# Side-chain changes in a minibinder against an EthD domain protein

The starting design was a helical minibinder of 63 residues, and its target was an EthD domain-containing protein from an Actinomycetes bacterium.

Target sequence: MVKLVFVAYRKKGMTHEEYVERLKVHAELVMTVKDVTRMRKYVQVHPLPGDANVQFLAARGMTLDDMPDGMAEVWWDSVEDMYAGFSGEEGAKAAQLLVEDEARFLDVDRCIAFLADDKVIFDFGHERA

Starting binder sequence: SEEKRISKSLLLRLFLVVLESVAEGFNEEELEEKVKEEFPDDEQQEELVKIGKRWFKRYKKYQ

Here is the predicted structure of the unmutated complex.
Amino acid sequence: MVKLVFVAYRKKGMTHEEYVERLKVHAELVMTVKDVTRMRKYVQVHPLPGDANVQFLAARGMTLDDMPDGMAEVWWDSVEDMYAGFSGEEGAKAAQLLVEDEARFLDVDRCIAFLADDKVIFDFGHERA
Amino acid sequence: SEEKRISKSLLLRLFLVVLESVAEGFNEEELEEKVKEEFPDDEQQEELVKIGKRWFKRYKKYQ
Repeated sequence: MVKLVFVAYRKKGMTHEEYVERLKVHAELVMTVKDVTRMRKYVQVHPLPGDANVQFLAARGMTLDDMPDGMAEVWWDSVEDMYAGFSGEEGAKAAQLLVEDEARFLDVDRCIAFLADDKVIFDFGHERA
Repeated sequence: SEEKRISKSLLLRLFLVVLESVAEGFNEEELEEKVKEEFPDDEQQEELVKIGKRWFKRYKKYQ
């Protein structure tokens, strides 16, 4: 499998709460195009609210100044399936809808995206003792 | 360098032009003409055509 990692920053002047609400609407759009685009999994990564990130980052000599508003992860079976998913009429239309919707709430020039492959070093397949 | 700095917004527009061209059944010459029409700024146009042709070949292969 291959995945897209998309590090998201909201538009200037938008609150984080407004971003979260828009992201819900964006997720509905993704649901409508997931089959046409051959997407196999979609995960939204939400930074923890409250003091947890402030304390964690400070302990590592970091700040909230450039912390993203969130991250999206989208998987395909292969890079070839991703290309095929966007290569037809419906796939091209899906890409247009996604890009246009992202431009409504994201600061696109700040956002970072890349294709990746997961290497699982360990995993918890068991209930915690 | 400044000559290779293309904004993300511009690359996203190019990506949509490429996907539309693949979907419409363009050949590579028709794609190049479409890119030149959509991006009349000569400063970056040559590089956009080059990138666009590369993306076009990839997506057209899997159409």

All structures and binding outcomes here are predictions from modeled complexes, not measurements.

The binder met a largely helical surface with its first and third helices. In helix 1, K8 and S9 hydrogen-bonded to target D109, and K8 also reached V108 and the backbone of C111. L12, L16 and L19 lay along target V99, Q96, A95, A92 and F86, while V22 and A23 met S87 and E89. In helix 3, R58, Y59 and Y62 gathered around target Y83, and the terminal Q63 rested on S87.

Every substitution below was made in the binder, on the best design so far.

## L16A and L19F

When L16A and L19F were applied, predicted binding weakened sharply. The leucines had covered target A95, Q96 and V99, and F86 and A92, respectively, but the candidate could not be placed reliably. Alanine may have left a gap, or phenylalanine may have crowded its neighbors. Neither substitution was kept.

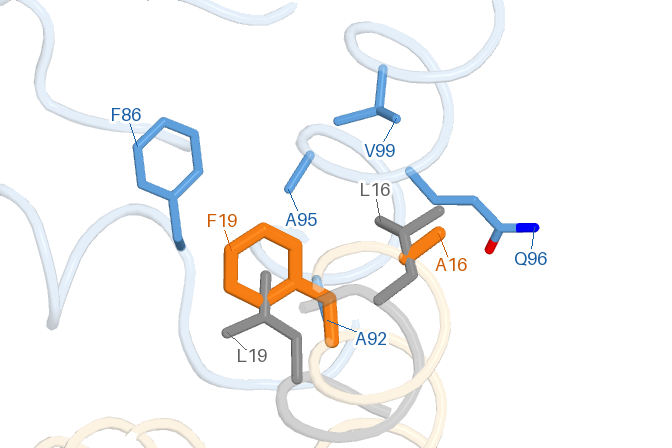
L16A and L19F beside target F86, A92, A95, Q96 and V99, with old side chains in gray, new ones in orange and target residues in blue. Here and below, any dashes link polar atoms that lie close in one sampled model; the description keeps to bonds found in a majority of the models.

## E20F

E20F left the binder a far weaker one in the prediction. The glutamate in helix 1 had only grazed target A92, and the phenylalanine candidate had no dependable binding position. The contacts did not explain such a loss, and the starting design stayed.

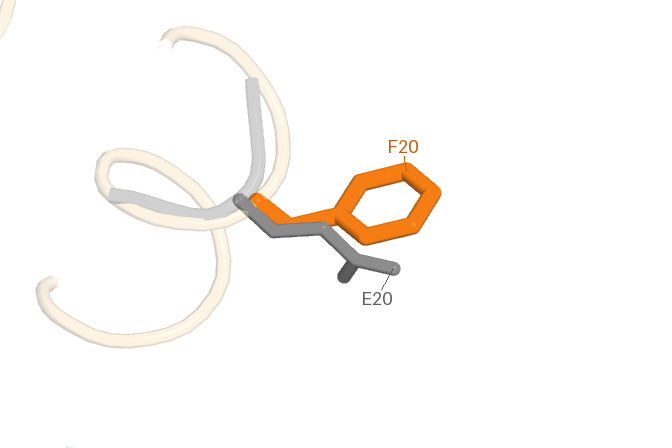
E20F laid onto the earlier design's pose, with no target residue close enough to draw.

## A23N and Y62K

With A23N and Y62K, the binder probably held the target much less tightly, according to the model. A23 had touched target E89, and Y62 had spread across E80, Y83 and A84. The new arrangement was uncertain. A flexible lysine may be a poor replacement for a broad ring, though asparagine could also have contributed. Both were dropped.

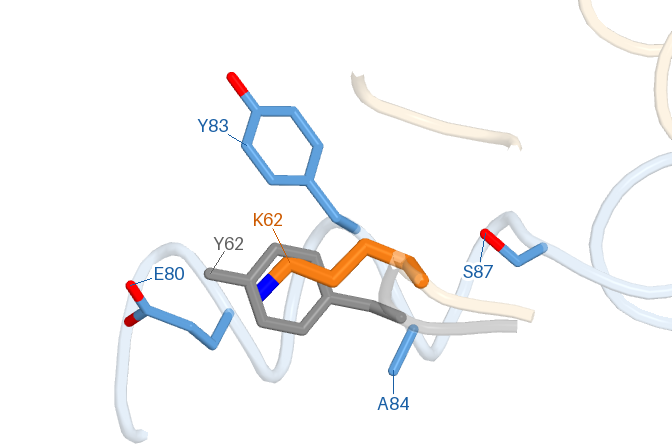
Y62K beside target E80, Y83, A84 and S87.

## S7R

The predicted affinity went up with S7R. The serine, in the loop before helix 1, had made no lasting contact, whereas arginine formed a salt bridge with target D109. Its length and positive charge plausibly let it reach a carboxylate that serine could not. This candidate became the best design so far.

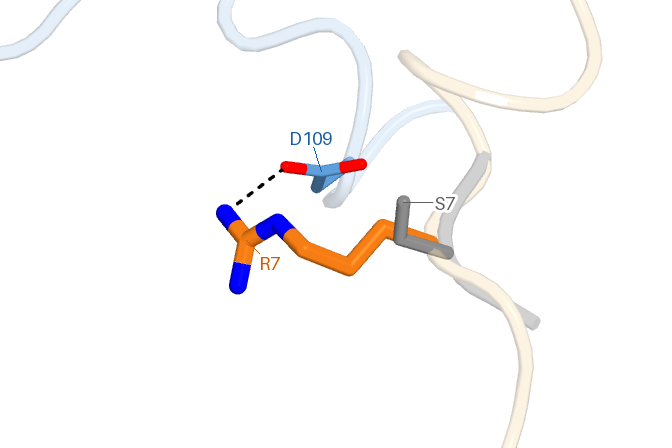
S7R beside target D109.

## K8R and S9D

The candidate with K8R and S9D was predicted to have much lower affinity. K8 had hydrogen-bonded to target D109 and C111, and the backbone of S9 to D109. No reliable complex emerged. Aspartate may have repelled D109, or arginine may have fitted the lysine's site badly. Neither was retained.

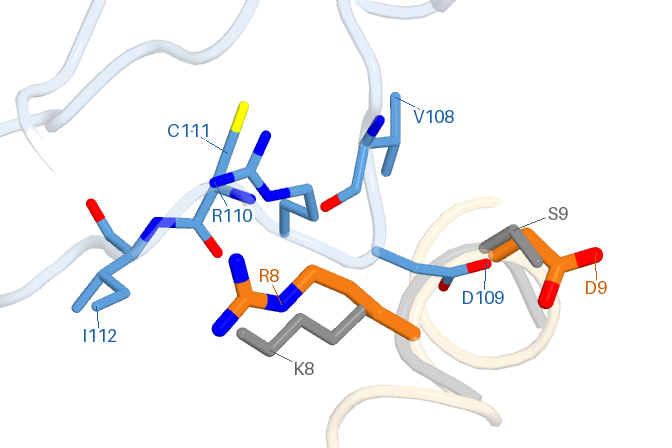
K8R and S9D laid onto the earlier design's pose, beside target V108, D109, R110, C111 and I112.

## A23L and Y59H

When A23L and Y59H were introduced, the computed interaction became far weaker. A23 had sat against target E89. Y59 had leaned on Y83 and F86, with its backbone bonded to S87. The candidate's placement was unresolved, so crowding by leucine and poorer coverage by the smaller, more polar histidine both remained possible. The pair was discarded.

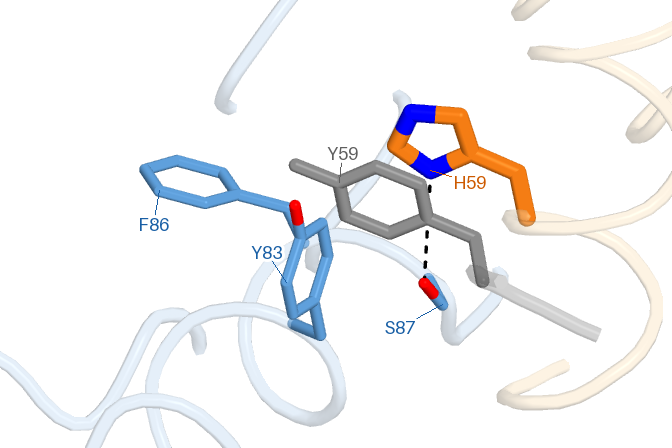
Y59H beside target Y83, F86 and S87.

## S9R and R58I

S9R and R58I made for a much weaker predicted binder. The backbone of S9 had bonded to target D109, and R58 had rested on Y83, but the new contacts could not be established. Arginine may have been too bulky at position 9 despite its complementary charge, although the two effects were not separated. This pair was also set aside.

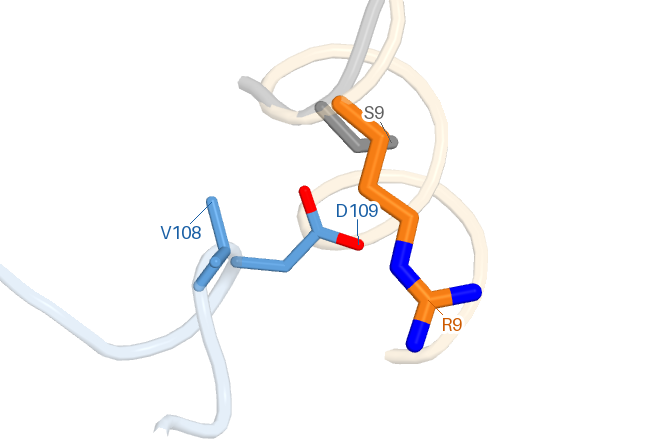
S9R laid onto the earlier design's pose, beside target V108 and D109.

## F15W and Q63A

In the model, F15W and Q63A probably tightened binding. F15 in helix 1 had only brushed target A95, while tryptophan lay against F86, A95 and V99. Position 63 touched S87 lightly both before and after, and binder K8 gained contact with C111. The larger ring filling a nonpolar patch was the likelier explanation, but it was not tested alone. Both substitutions joined S7R in the best design so far.

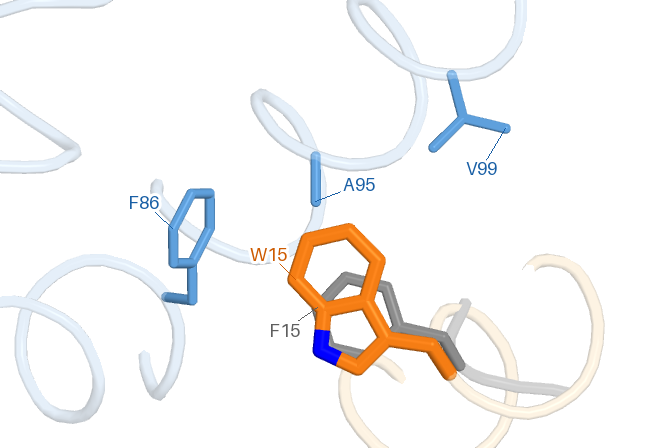
F15W beside target F86, A95 and V99.

## E20F and R58I

Computed affinity rose with E20F and R58I together. Where glutamate had skimmed target A92, F20 covered A92, K93 and Q96, presumably using the hydrocarbon portions of the two long polar side chains. I58 kept the contact with Y83. Binder A23 gained contact with G88, and K8 traded its close packing against C111 for a hydrogen bond to that residue's backbone.

Both substitutions were carried forward, although each had appeared in a much poorer candidate. E20F now had S7R, F15W, Q63A and R58I around it, so its effect appeared to depend on the rest of the sequence.

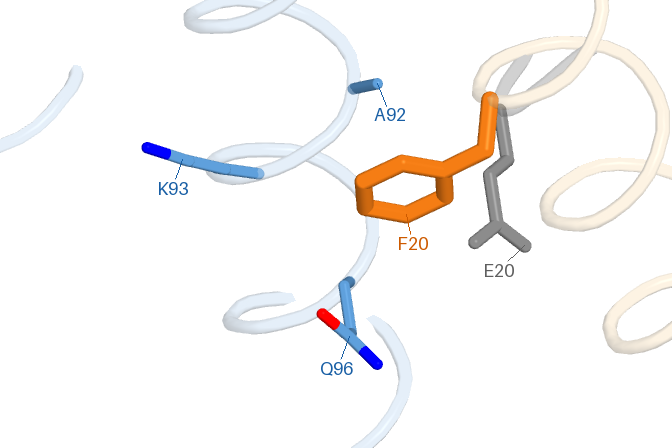
E20F beside target A92, K93 and Q96.

## L16F and Y62F

The prediction classed L16F with Y62F as strongly affinity-lowering. F16 still met target A95, Q96 and V99, and F62 still met E80, Y83 and A84. Binder K8, however, lost its hydrogen bonds and packing with D109. Extra bulk at 16 or the missing hydroxyl at 62 may have shifted the binder, a reminder that local contacts can survive while distant ones fail. Neither was adopted.

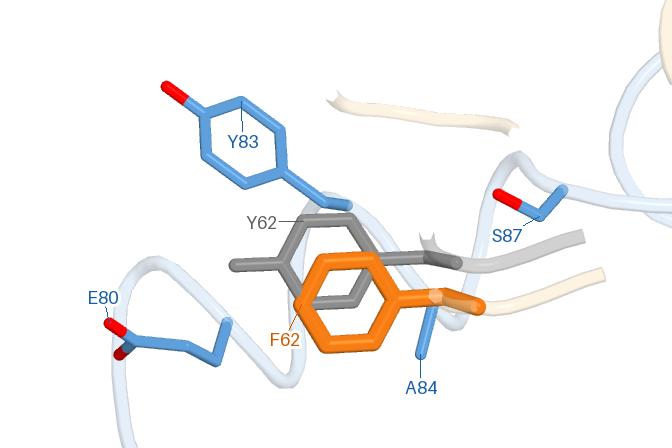
Y62F beside target E80, Y83, A84 and S87.

## L19M and I58L

When L19M and I58L were applied, modeled binding fell steeply. L19 had fitted against target F86 and A92, and I58 against Y83. The candidate had no trustworthy docked position. Both substitutions preserved nonpolar character and approximate size, so shape may have mattered at one or both sites. The best design so far was unchanged.

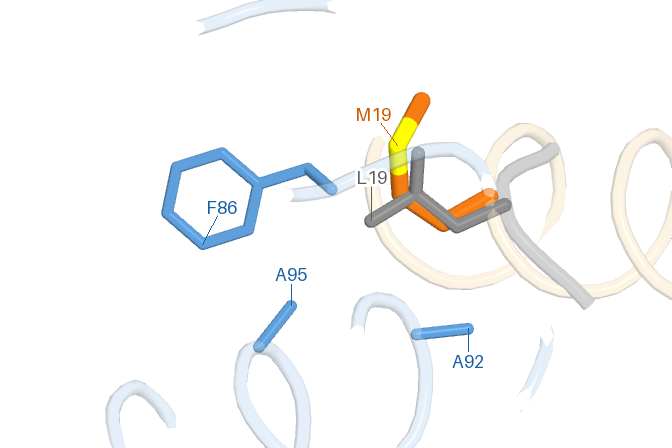
L19M beside target F86, A92 and A95.

## L16Y and Y62D

L16Y and Y62D left a binder expected to be far weaker, and how it sat was unclear. Tyrosine may have been too large for the leucine's site on target A95, Q96 and V99. Aspartate removed the ring that had covered Y83 and A84, and could have brought a negative charge near E80. Both were rejected.

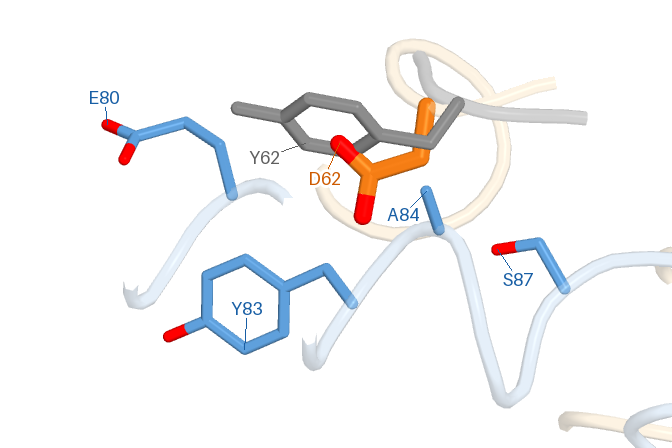
Y62D laid onto the earlier design's pose, beside target E80, Y83, A84 and S87.

## I58P and Y62E

Judging by the prediction, I58P and Y62E probably loosened binding greatly. Both original residues had contacted target Y83, and the candidate found no convincing placement. Proline lacks the backbone NH that a helix needs and may have distorted helix 3. Glutamate, like aspartate, may have repelled target E80. Neither was kept.

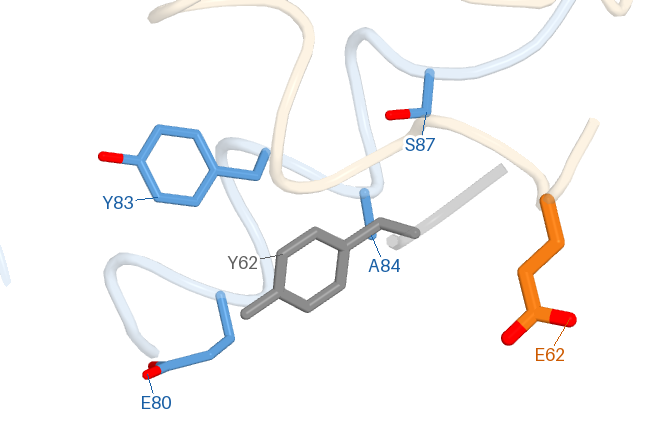
Y62E laid onto the earlier design's pose, beside target E80, Y83, A84 and S87.

## R5P

Predicted affinity was about level with R5P. Neither arginine nor proline made persistent contact with the target from this position. A loop outside the interface can often accommodate proline, which may explain the tolerance. With no clear gain, R5 stayed.

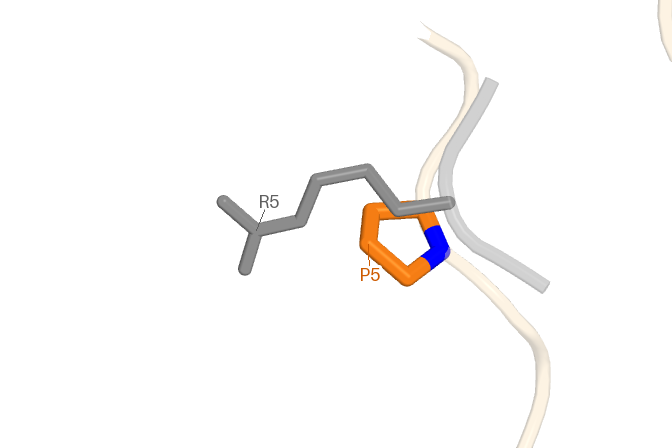
R5P, with no target residue close enough to draw.

## R7F and F20L

The candidate carrying R7F and F20L was rated far lower in predicted affinity. R7 by then touched target D109 only lightly, and F7 made no sustained contact. L20 kept A92 but no longer reached K93 or Q96. Binder K8 and S9 also lost their backbone hydrogen bonds to D109. Losing the nearby positive charge, the ring's reach, or both could account for this, and the pair was dropped.

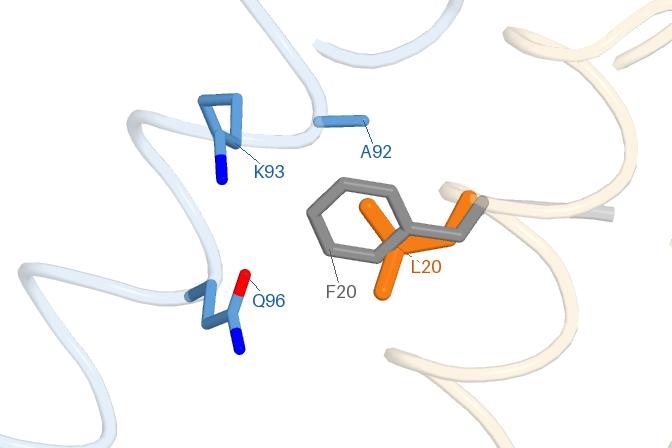
F20L beside target A92, K93 and Q96.

## L19Y and I58Y

When L19Y and I58Y were made, the expected binding weakened markedly. L19 had contacted target F86 and A92, and I58 had contacted Y83, but the tyrosines could not be located with confidence. Either ring may have crowded its site. Every replacement of L19 had accompanied a large loss, though always alongside another substitution. Both original residues stayed.

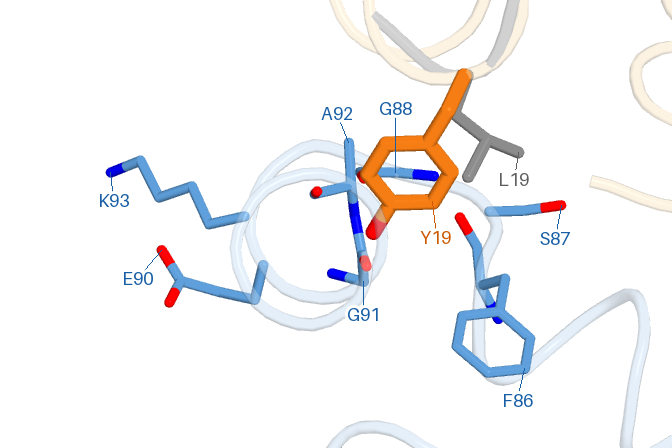
L19Y laid onto the earlier design's pose, beside target F86, S87, G88, E90, G91, A92 and K93.

## Y59Q

Y59Q alone left the binder far weaker in the model. Tyrosine had lain against target Y83 and bonded through its backbone to S87, while the glutamine candidate gave no dependable complex. Glutamine offers the same backbone groups, so the loss pointed to the side chain. Together with the histidine candidate, this suggested a need for a large aromatic ring. Y59 was retained.

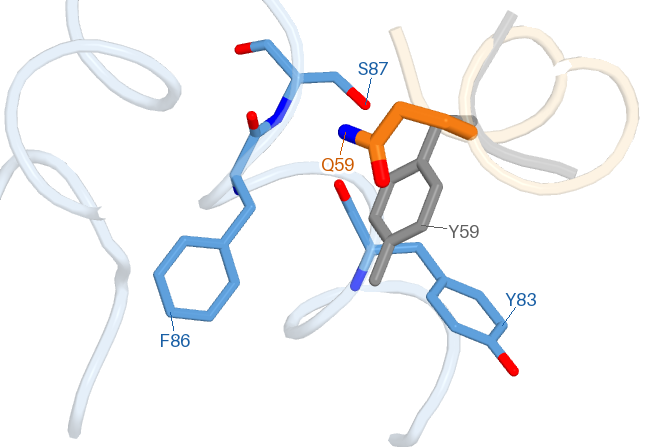
Y59Q beside target Y83, F86 and S87.

## The overall best design

The best design carried S7R, F15W, E20F, R58I and Q63A. It was predicted to bind far better than the starting design, and its interface was modeled with confidence.

Final binder sequence: SEEKRIRKSLLLRLWLVVLFSVAEGFNEEELEEKVKEEFPDDEQQEELVKIGKRWFKIYKKYA

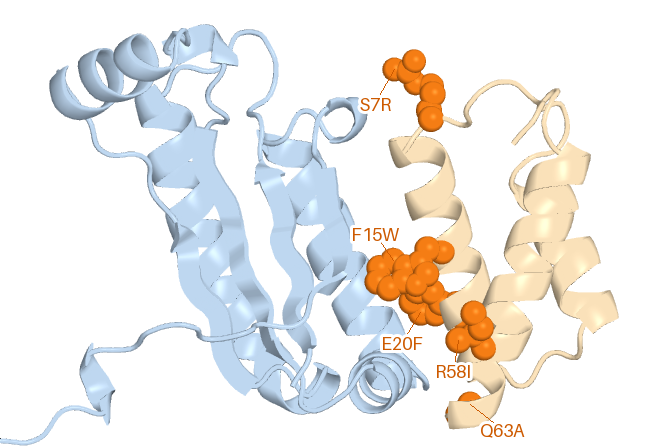
The whole final complex, with the target in pale blue, the binder in pale orange and side chains that differ from the start as orange spheres.

## What the target wants from a binder

Around target D109 and C111, the predictions favored hydrogen bonds from binder K8 and S9. Arginine at 7 helped, although its salt bridge did not persist in the final model.

Along target F86 and the stretch from A92 to V99, they favored a nonpolar face on helix 1: leucines at 12, 16 and 19, tryptophan at 15 and a small alanine at 23, beside G88 and E89. Phenylalanine at 20 suited this face only in the later sequence context.

Around target Y83, they favored tyrosines at binder positions 59 and 62, with isoleucine accepted at 58. The evidence for Y59 was the most direct, since it was changed alone.

The predictions argued against smaller polar residues at 59, charged residues at 9 or 62, proline in helix 3, and reshaping the leucines at 16 and 19. Most of these warnings came from paired substitutions, so they applied more firmly to the pairs than to any one residue.